Engineer: The target is ferredoxin from Actinomycetes: MAWHVEVDEHTCIGSGMCASLMPEIFELEGATARTRAETVEPDETVLDAADSCPAMAITVTAGKEVVGPRP

The starting minibinder is: NLLLDNGFSEDFLKRMRKVNKRIMKKALANVKLLEEVRREMEDFVLETERKKGPELGEIFKRVIEIEFERMARVVRRRQ

Computed backbone of the complex, before any changes:
């Protein structure tokens, strides 16, 4: 089942941590990060990207369940 | 954007991103380098304080402390 990945552009500080981990999914556009697509195949590195965000601007969901960032 | 709203430039952000890319690669390659990465990030904070003053330095220090904490958790989890 594909995961949905969302970046909160208002919260994001554009530090580049997520793009350093998953450049094929995350890109830096101006002052913020964004995803290249809204859905991705499940990959733990996507969760690592969400975990690494200092602003916690990235949310990953599998169906109705939030799976990232992890506690 | 917290940094841009407090007077940091887009050029500063571009530099921060280059540093972050290098330190993430270094830490992922070898978890024992986390202490060296911490010192590099602390040096960046001190440089920022020197160049931009104590108020902007403190803002950046808080960002970097959170950033290092989260990076370290990711790196350790992957071990």
């Amino acid at each position: 089942m594909a995961w949905h990945v969302e970046v909160d552009e208002h919260t994001c500080i554009g530090s580049g941590m997520c793009a350093s981990l998953m450049p094929e999914i995350f890109e830096l556009e101006g002052a913020t990060a964004r995803t290249r697509a809204e859905t991705v195949e499940p990959d733990e590195t996507v969760l690592d990207a969400a975990d690494s965000c200092p602003a916690m601007a990235i949310t990953v969901t599998a169906g109705k369940e939030v799976v990232g960032p992890r506690p | 954007n917290l940094l841009l709203d407090n007077g940091f430039s887009e050029d500063f952000l571009k530099r921060m991103r280059k540093v972050n890319k290098r330190i993430m690669k270094k830490a992922l390659a070898n978890v024992k380098l986390l202490e060296e990465v911490r010192r590099e990030m602390e040096d960046f904070v001190l440089e920022t304080e020197r160049k931009k003053g104590p108020e902007l330095g403190e803002i950046f220090k808080r960002v970097i402390e959170i950033e290092f904490e989260r990076m370290a958790r990711v790196v350790r989890r992957r071990q």

Analyst: All structures and binding changes here are computed predictions, unconfirmed by measurement.

Engineer: What do R17D and K21L do to the binder?

Analyst: Arg17 hydrogen-bonds to the backbone of target Gly14 and Gly30 and rests on target Leu28, while Lys21, also in helix 2, meets target Ser20. The modelled interface deteriorates sharply, leaving no reliable pose. Aspartate probably cannot replace arginine's reach and hydrogen-bond donors, though K21L may contribute.

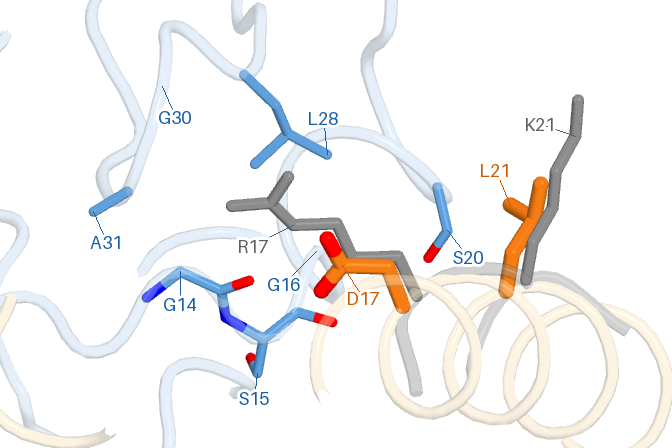
R17D and K21L on the parent's pose, with old side chains gray, new ones orange and target residues, including Gly14, Ser20 and Gly30, blue. Throughout, dashed lines are the polar contacts of just the one model drawn; the text follows the consensus of the predictions, so the two can differ.

Engineer: What about N1W, M24L and R77Q?

Analyst: Asn1 hydrogen-bonds to the backbone of target Ile13 and Ala31, Met24 lies against target Ser20 and Leu21, and Arg77 forms a salt bridge with target Asp51. Predicted affinity falls steeply, with no dependable placement. Terminal bulk or the loss of the charge pair could be responsible.

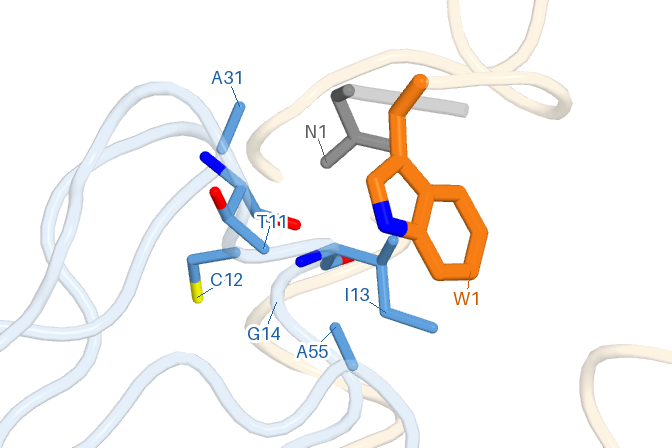
N1W on the parent's pose, near target Ile13 and Ala31.

Engineer: And N1T with I66M?

Analyst: Asn1 makes those backbone bonds, and Ile66 in helix 4 touches target Pro54. The pair is predicted to be tolerated, without displacing the parent. Thr1 contacts target Ile13 and Ala31 without hydrogen bonds, Met66 retains target Pro54, and binder Glu67 leaves target Met17. The terminal hydrogen bonds therefore seem dispensable.

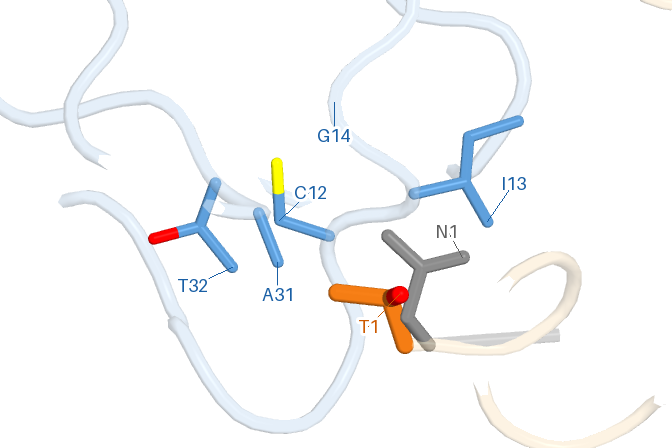
N1T beside target Ile13 and Ala31.

Engineer: How do L13A and I66V fare?

Analyst: Binder Leu13 grazes target Ile13, Gly14 and Ala31, while Ile66 sits on target Pro54. The modelled interface deteriorates badly, and the pose is uncertain. Both side chains shrink, which may loosen packing at the interface or within the binder.

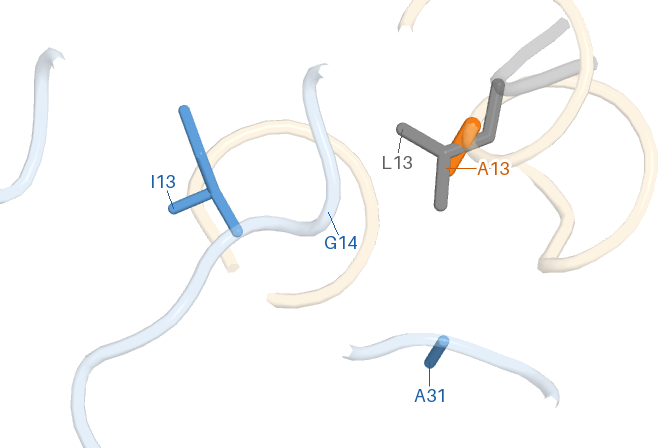
L13A on the parent's pose, near target Ile13, Gly14 and Ala31.

Engineer: What happens with K21R, R73F and V74L?

Analyst: Lys21 touches target Ser20. In helix 4, Arg73 brushes target Arg70 and Pro71, and Val74 nestles against target Asp48, Asp51 and Ser52. The variant is predicted to be very damaging, with no trustworthy pose. Leucine might crowd valine's site, but its effect is not isolated.

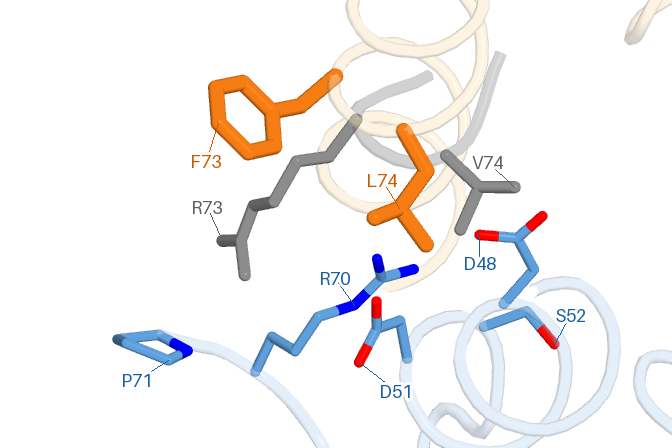
V74L and R73F on the parent's pose, near target Asp48, Asp51 and Arg70.

Engineer: And M16W, K25M and G57A?

Analyst: Met16 in helix 2 only skims target Ser15, and Lys25 and Gly57 have no lasting target contact. The modelled interface improves greatly, making this the parent. Trp16 covers target Ile13, Gly14 and Ser15, Met25 grazes target Ser20, and binder Val63 gains target Ile13. The broad indole plausibly suits a loop where glycine leaves the backbone accessible. Ala57 still lacks a steady contact but may stabilize helix 4, so no mutation gets sole credit.

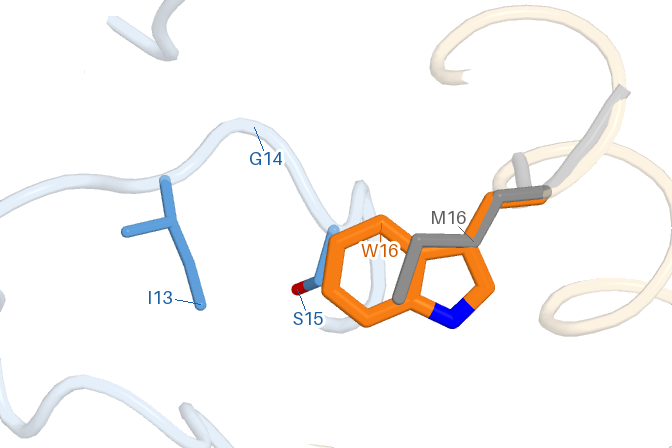
M16W beside target Ile13, Gly14 and Ser15.

Engineer: What follows from R17V, M24G and R78N?

Analyst: In this parent, Arg17 bonds to the backbone of target Gly14, Gly30 and Ala31, and Met24 touches target Leu21. Arg78 hydrogen-bonds to target Thr45 and pairs with target Asp48. Predicted affinity falls sharply, and no convincing pose emerges. The shorter residues probably forfeit those interactions, and glycine may weaken helix 2.

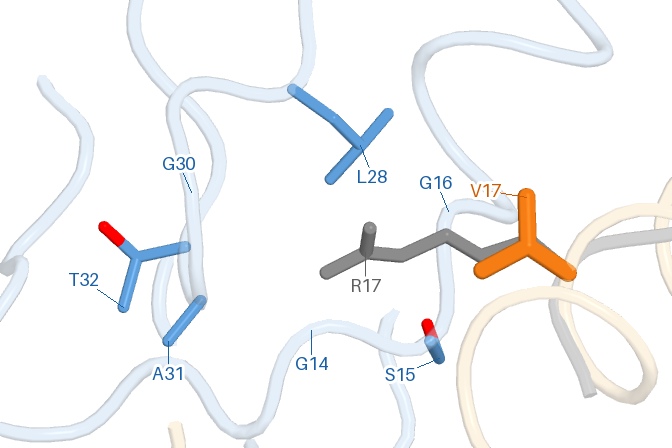
R17V on the parent's pose, near target Gly14, Gly30 and Ala31.

Engineer: How about E10L, W16F and V63I?

Analyst: Glu10 lightly touches target Gly30 and Ala31, Trp16 spans target Ile13 to Ser15, and Val63 meets target Ile13. Together the mutations are predicted to be severely damaging, leaving the placement unresolved. A smaller ring and a larger residue at 63 may spoil the fit around that loop.

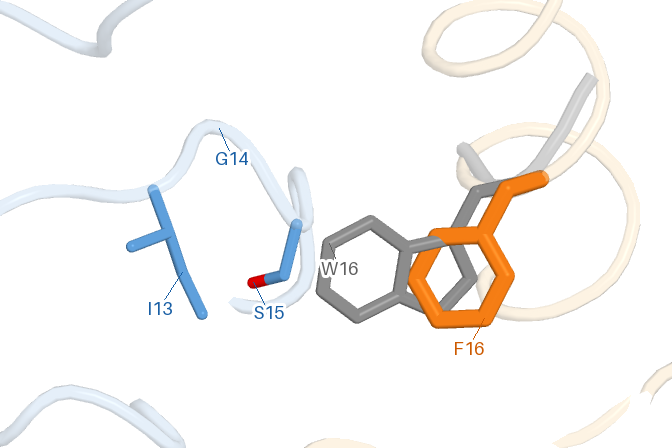
W16F on the parent's pose, near target Ile13, Gly14 and Ser15.

Engineer: What do M25S and E67V do?

Analyst: Met25 brushes target Ser20, and Glu67 in helix 4 lies against target Met17 and Pro54. The modelled interface deteriorates greatly. Ser25 has no stable contact, and Val67 keeps only target Pro54. Binder Arg17 loses its bonds to target Gly14 and Gly30 while gaining contact with Gly16, and binder Leu4 replaces Leu13 against target Ala31. These distant changes suggest the binder shifts on the target.

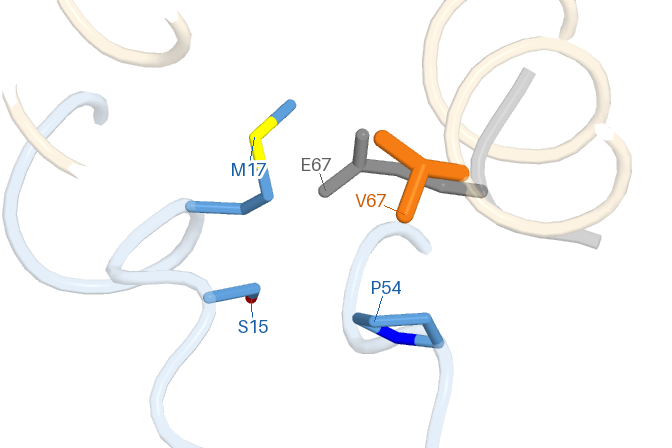
E67V with target Ser15, Met17 and Pro54.

Engineer: And L2F, W16D and K61R?

Analyst: Leu2 in helix 1 skims target Ile13, Trp16 covers the loop containing it, and Lys61 has no persistent target partner. Predicted affinity falls far below the parent's, without a credible pose. Replacing the indole with a small, charged group that is costly to bury is a likely cause.

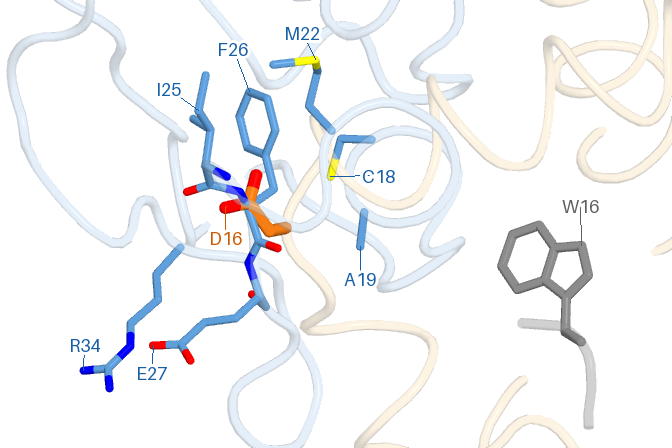
W16D on the parent's pose, with target residues including Cys18, Met22 and Phe26.

Engineer: What about E67S with R77F?

Analyst: Glu67 contacts target Met17 and Pro54, while Arg77 pairs with target Asp51 despite lying against the positive target Arg70. The variant is predicted to be strongly damaging. Ser67 only grazes target Pro54, and Phe77 finds no steady partner. Binder Arg73 gains a backbone bond to target Pro71, but Asn20 loses its bond to target Ser15, and binder Leu13 and Met24 leave target Ala31 and Leu21, respectively. Removing the repulsion apparently cannot offset the lost salt bridge and packing.

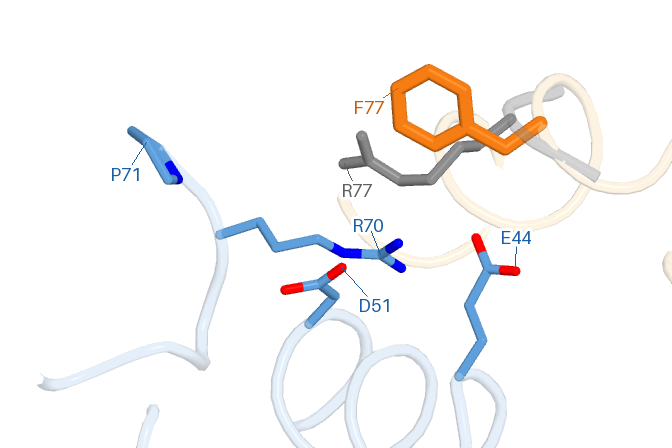
R77F with target Asp51, Arg70 and Pro71.

Engineer: How do N1T, N20M and R78T compare?

Analyst: Asn1 bonds to the target backbone, and Arg78 engages target Thr45 and Asp48. Asn20 in helix 2 bonds to the backbone of target Ser15 and touches target Met17. The modelled interface deteriorates severely, with no settled pose. Since N1T was tolerated earlier, lost polar interactions at 20 or 78 are likelier causes.

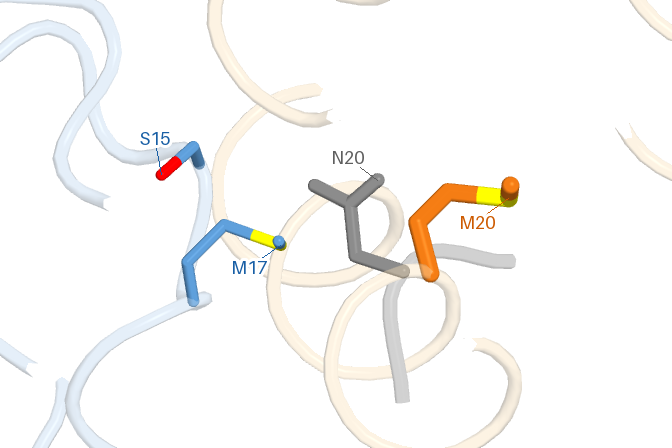
N20M on the parent's pose, near target Ser15 and Met17.

Engineer: And E67Y with R78M?

Analyst: Glu67 rests on target Met17 and Pro54, and Arg78 reaches target Thr45 and Asp48. Predicted affinity falls heavily, and the binder cannot be placed reliably. Tyrosine may be too bulky, while methionine cannot supply the salt bridge.

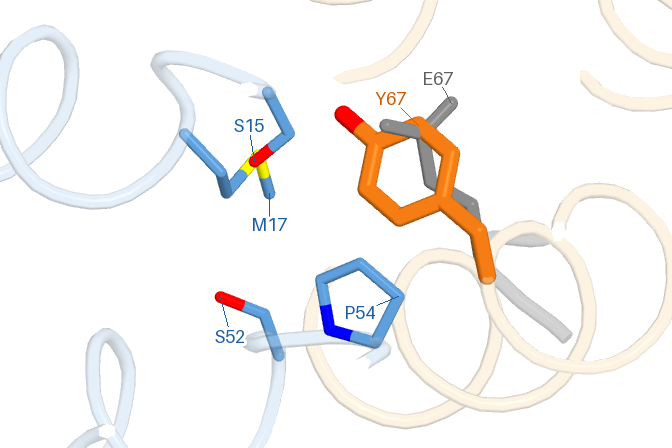
E67Y with target Met17, Ser52 and Pro54.

Engineer: What comes of R17M and R78E?

Analyst: Arg17 donates hydrogen bonds to the target's loops, and Arg78 pairs with target Asp48. This is predicted to be highly damaging, again without a dependable pose. Methionine's side chain cannot donate those bonds, and glutamate probably repels the aspartate.

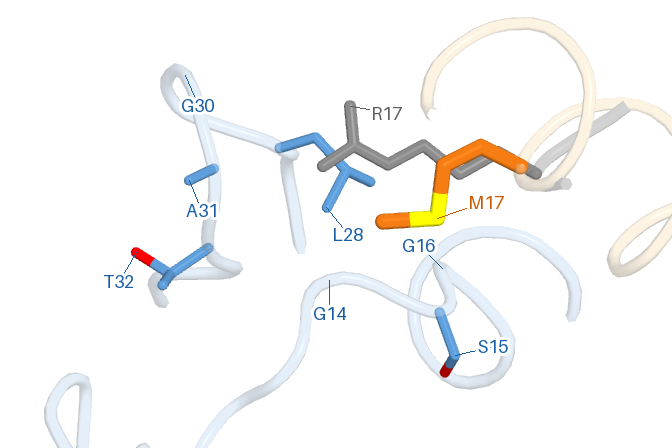
R17M on the parent's pose, near target Gly14, Leu28 and Gly30.

Engineer: What about L2V and N20L?

Analyst: Leu2 grazes target Ile13, while Asn20 bonds to target Ser15 and touches target Met17. Predicted affinity falls. Val2 now sits against target Ile13, and Leu20 contacts target Ser15 and Met17 without the hydrogen bond. Binder Glu67 gains a bond to target Ser15 and Met25 settles on target Ser20, but Trp16 loses target Ile13 and Ser15, and Leu13 loses target Ala31. Asparagine's bond may help align the loop with the tryptophan.

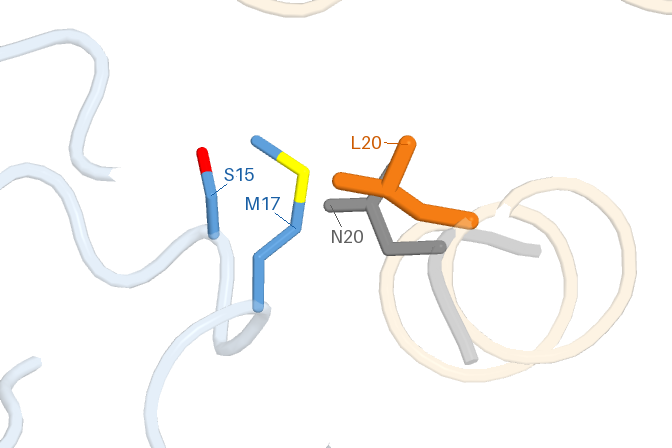
N20L beside target Ser15 and Met17.

Engineer: And L2M with K21H?

Analyst: Leu2 has marginal contact with target Ile13, and Lys21 leans on target Ser20. The pair is predicted to be advantageous, and this variant becomes the parent. His21 keeps that contact and adds a hydrogen bond to the serine. Met2 still only skims target Ile13, but binder Leu3 now rests on it, and Met25 closes on target Ser20. The new bond plausibly helps, though neither mutation is isolated.

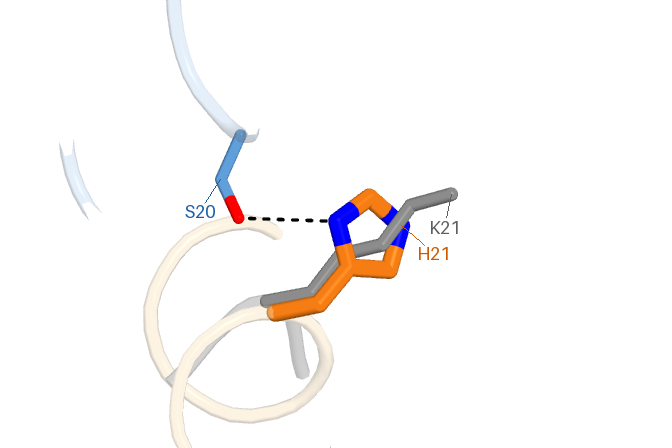
K21H beside target Ser20.

Engineer: How do N1F, R17Y and N20T fare?

Analyst: All three original residues bond to the target's backbone: Asn1 at Ile13 and Ala31, Arg17 at Gly14, Gly30 and Ala31, and Asn20 at Ser15. The modelled interface deteriorates drastically, with no clear placement. Tyrosine and threonine can donate hydrogen bonds, but probably lack the geometry needed here.

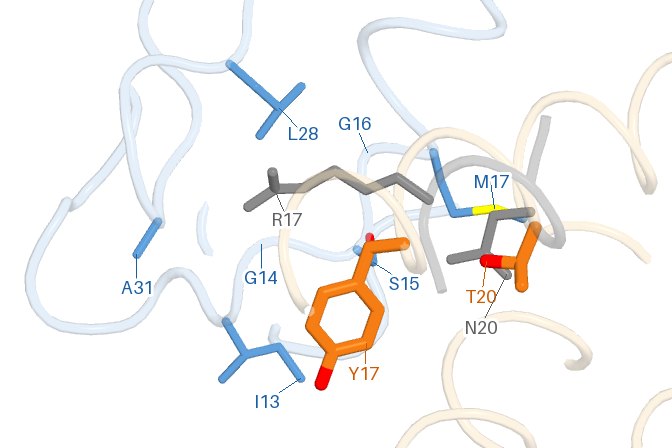
R17Y and N20T on the parent's pose, near target Gly14, Ser15 and Met17.

Engineer: What about M2Y, W16S and R70L?

Analyst: Met2 brushes target Ile13, Trp16 covers target Ile13 to Ser15, and binder Arg70 lies against target Ser52 and Met56. Predicted affinity falls steeply, and the pose is unreliable. Losing the indole is a plausible cause, although the other mutations may contribute.

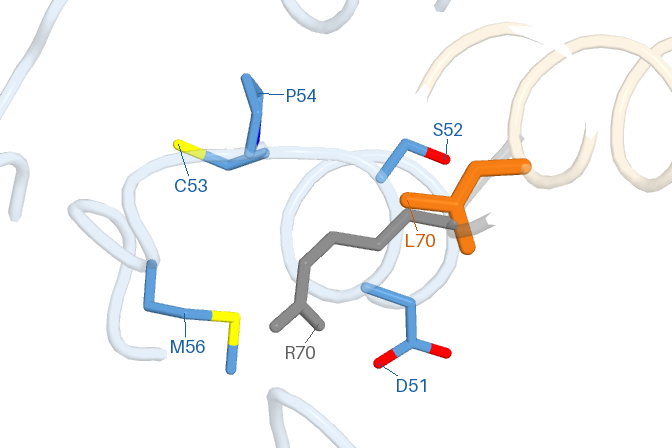
R70L with target Ser52, Pro54 and Met56.

Engineer: Which design is best overall?

Analyst: The one carrying M16W, K25M and G57A plus L2M and K21H, whose modelled interface improves greatly over the start: NMLLDNGFSEDFLKRWRKVNHRIMMKALANVKLLEEVRREMEDFVLETERKKGPELAEIFKRVIEIEFERMARVVRRRQ

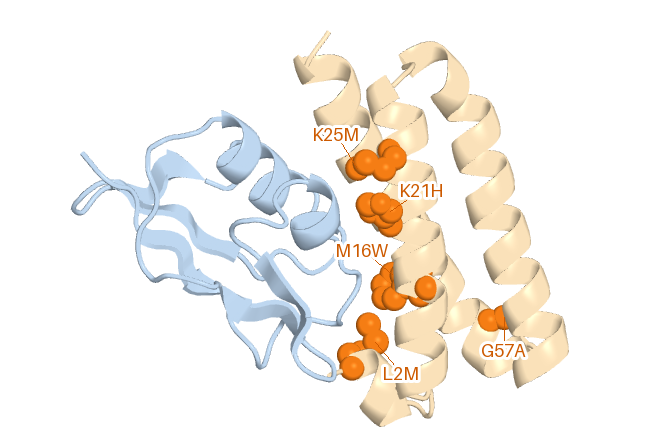
The final complex, with the target pale blue, the binder pale orange and side chains that differ from the start as orange spheres.

Engineer: What does this target want from a binder?

Analyst: On helix 2, the predictions favor a broad aromatic, Trp16, over target Ile13 to Ser15, with Arg17 and Asn20 hydrogen-bonding to the target's loop backbone. His21 offers target Ser20 a polar partner, while Met24 and Met25 supply flexible packing nearby.

On helix 4, they favor hydrophobic Val63, Ile66 and Met71 against target Ile13, Pro54 and Met17, respectively, and a compact Val74 by target Ser52. The long side chains of binder Glu67 and Arg70 add packing, and positive Arg77 and Arg78 pair with target Asp51 and Asp48.

The binder's N-terminus seems to accept modest changes. The predictions disfavor shrinking position 16, replacing the donors at 17 and 20, exchanging Glu67, or removing positive charge at 77 and 78, though each of these lessons is inferred from mutations made in combination.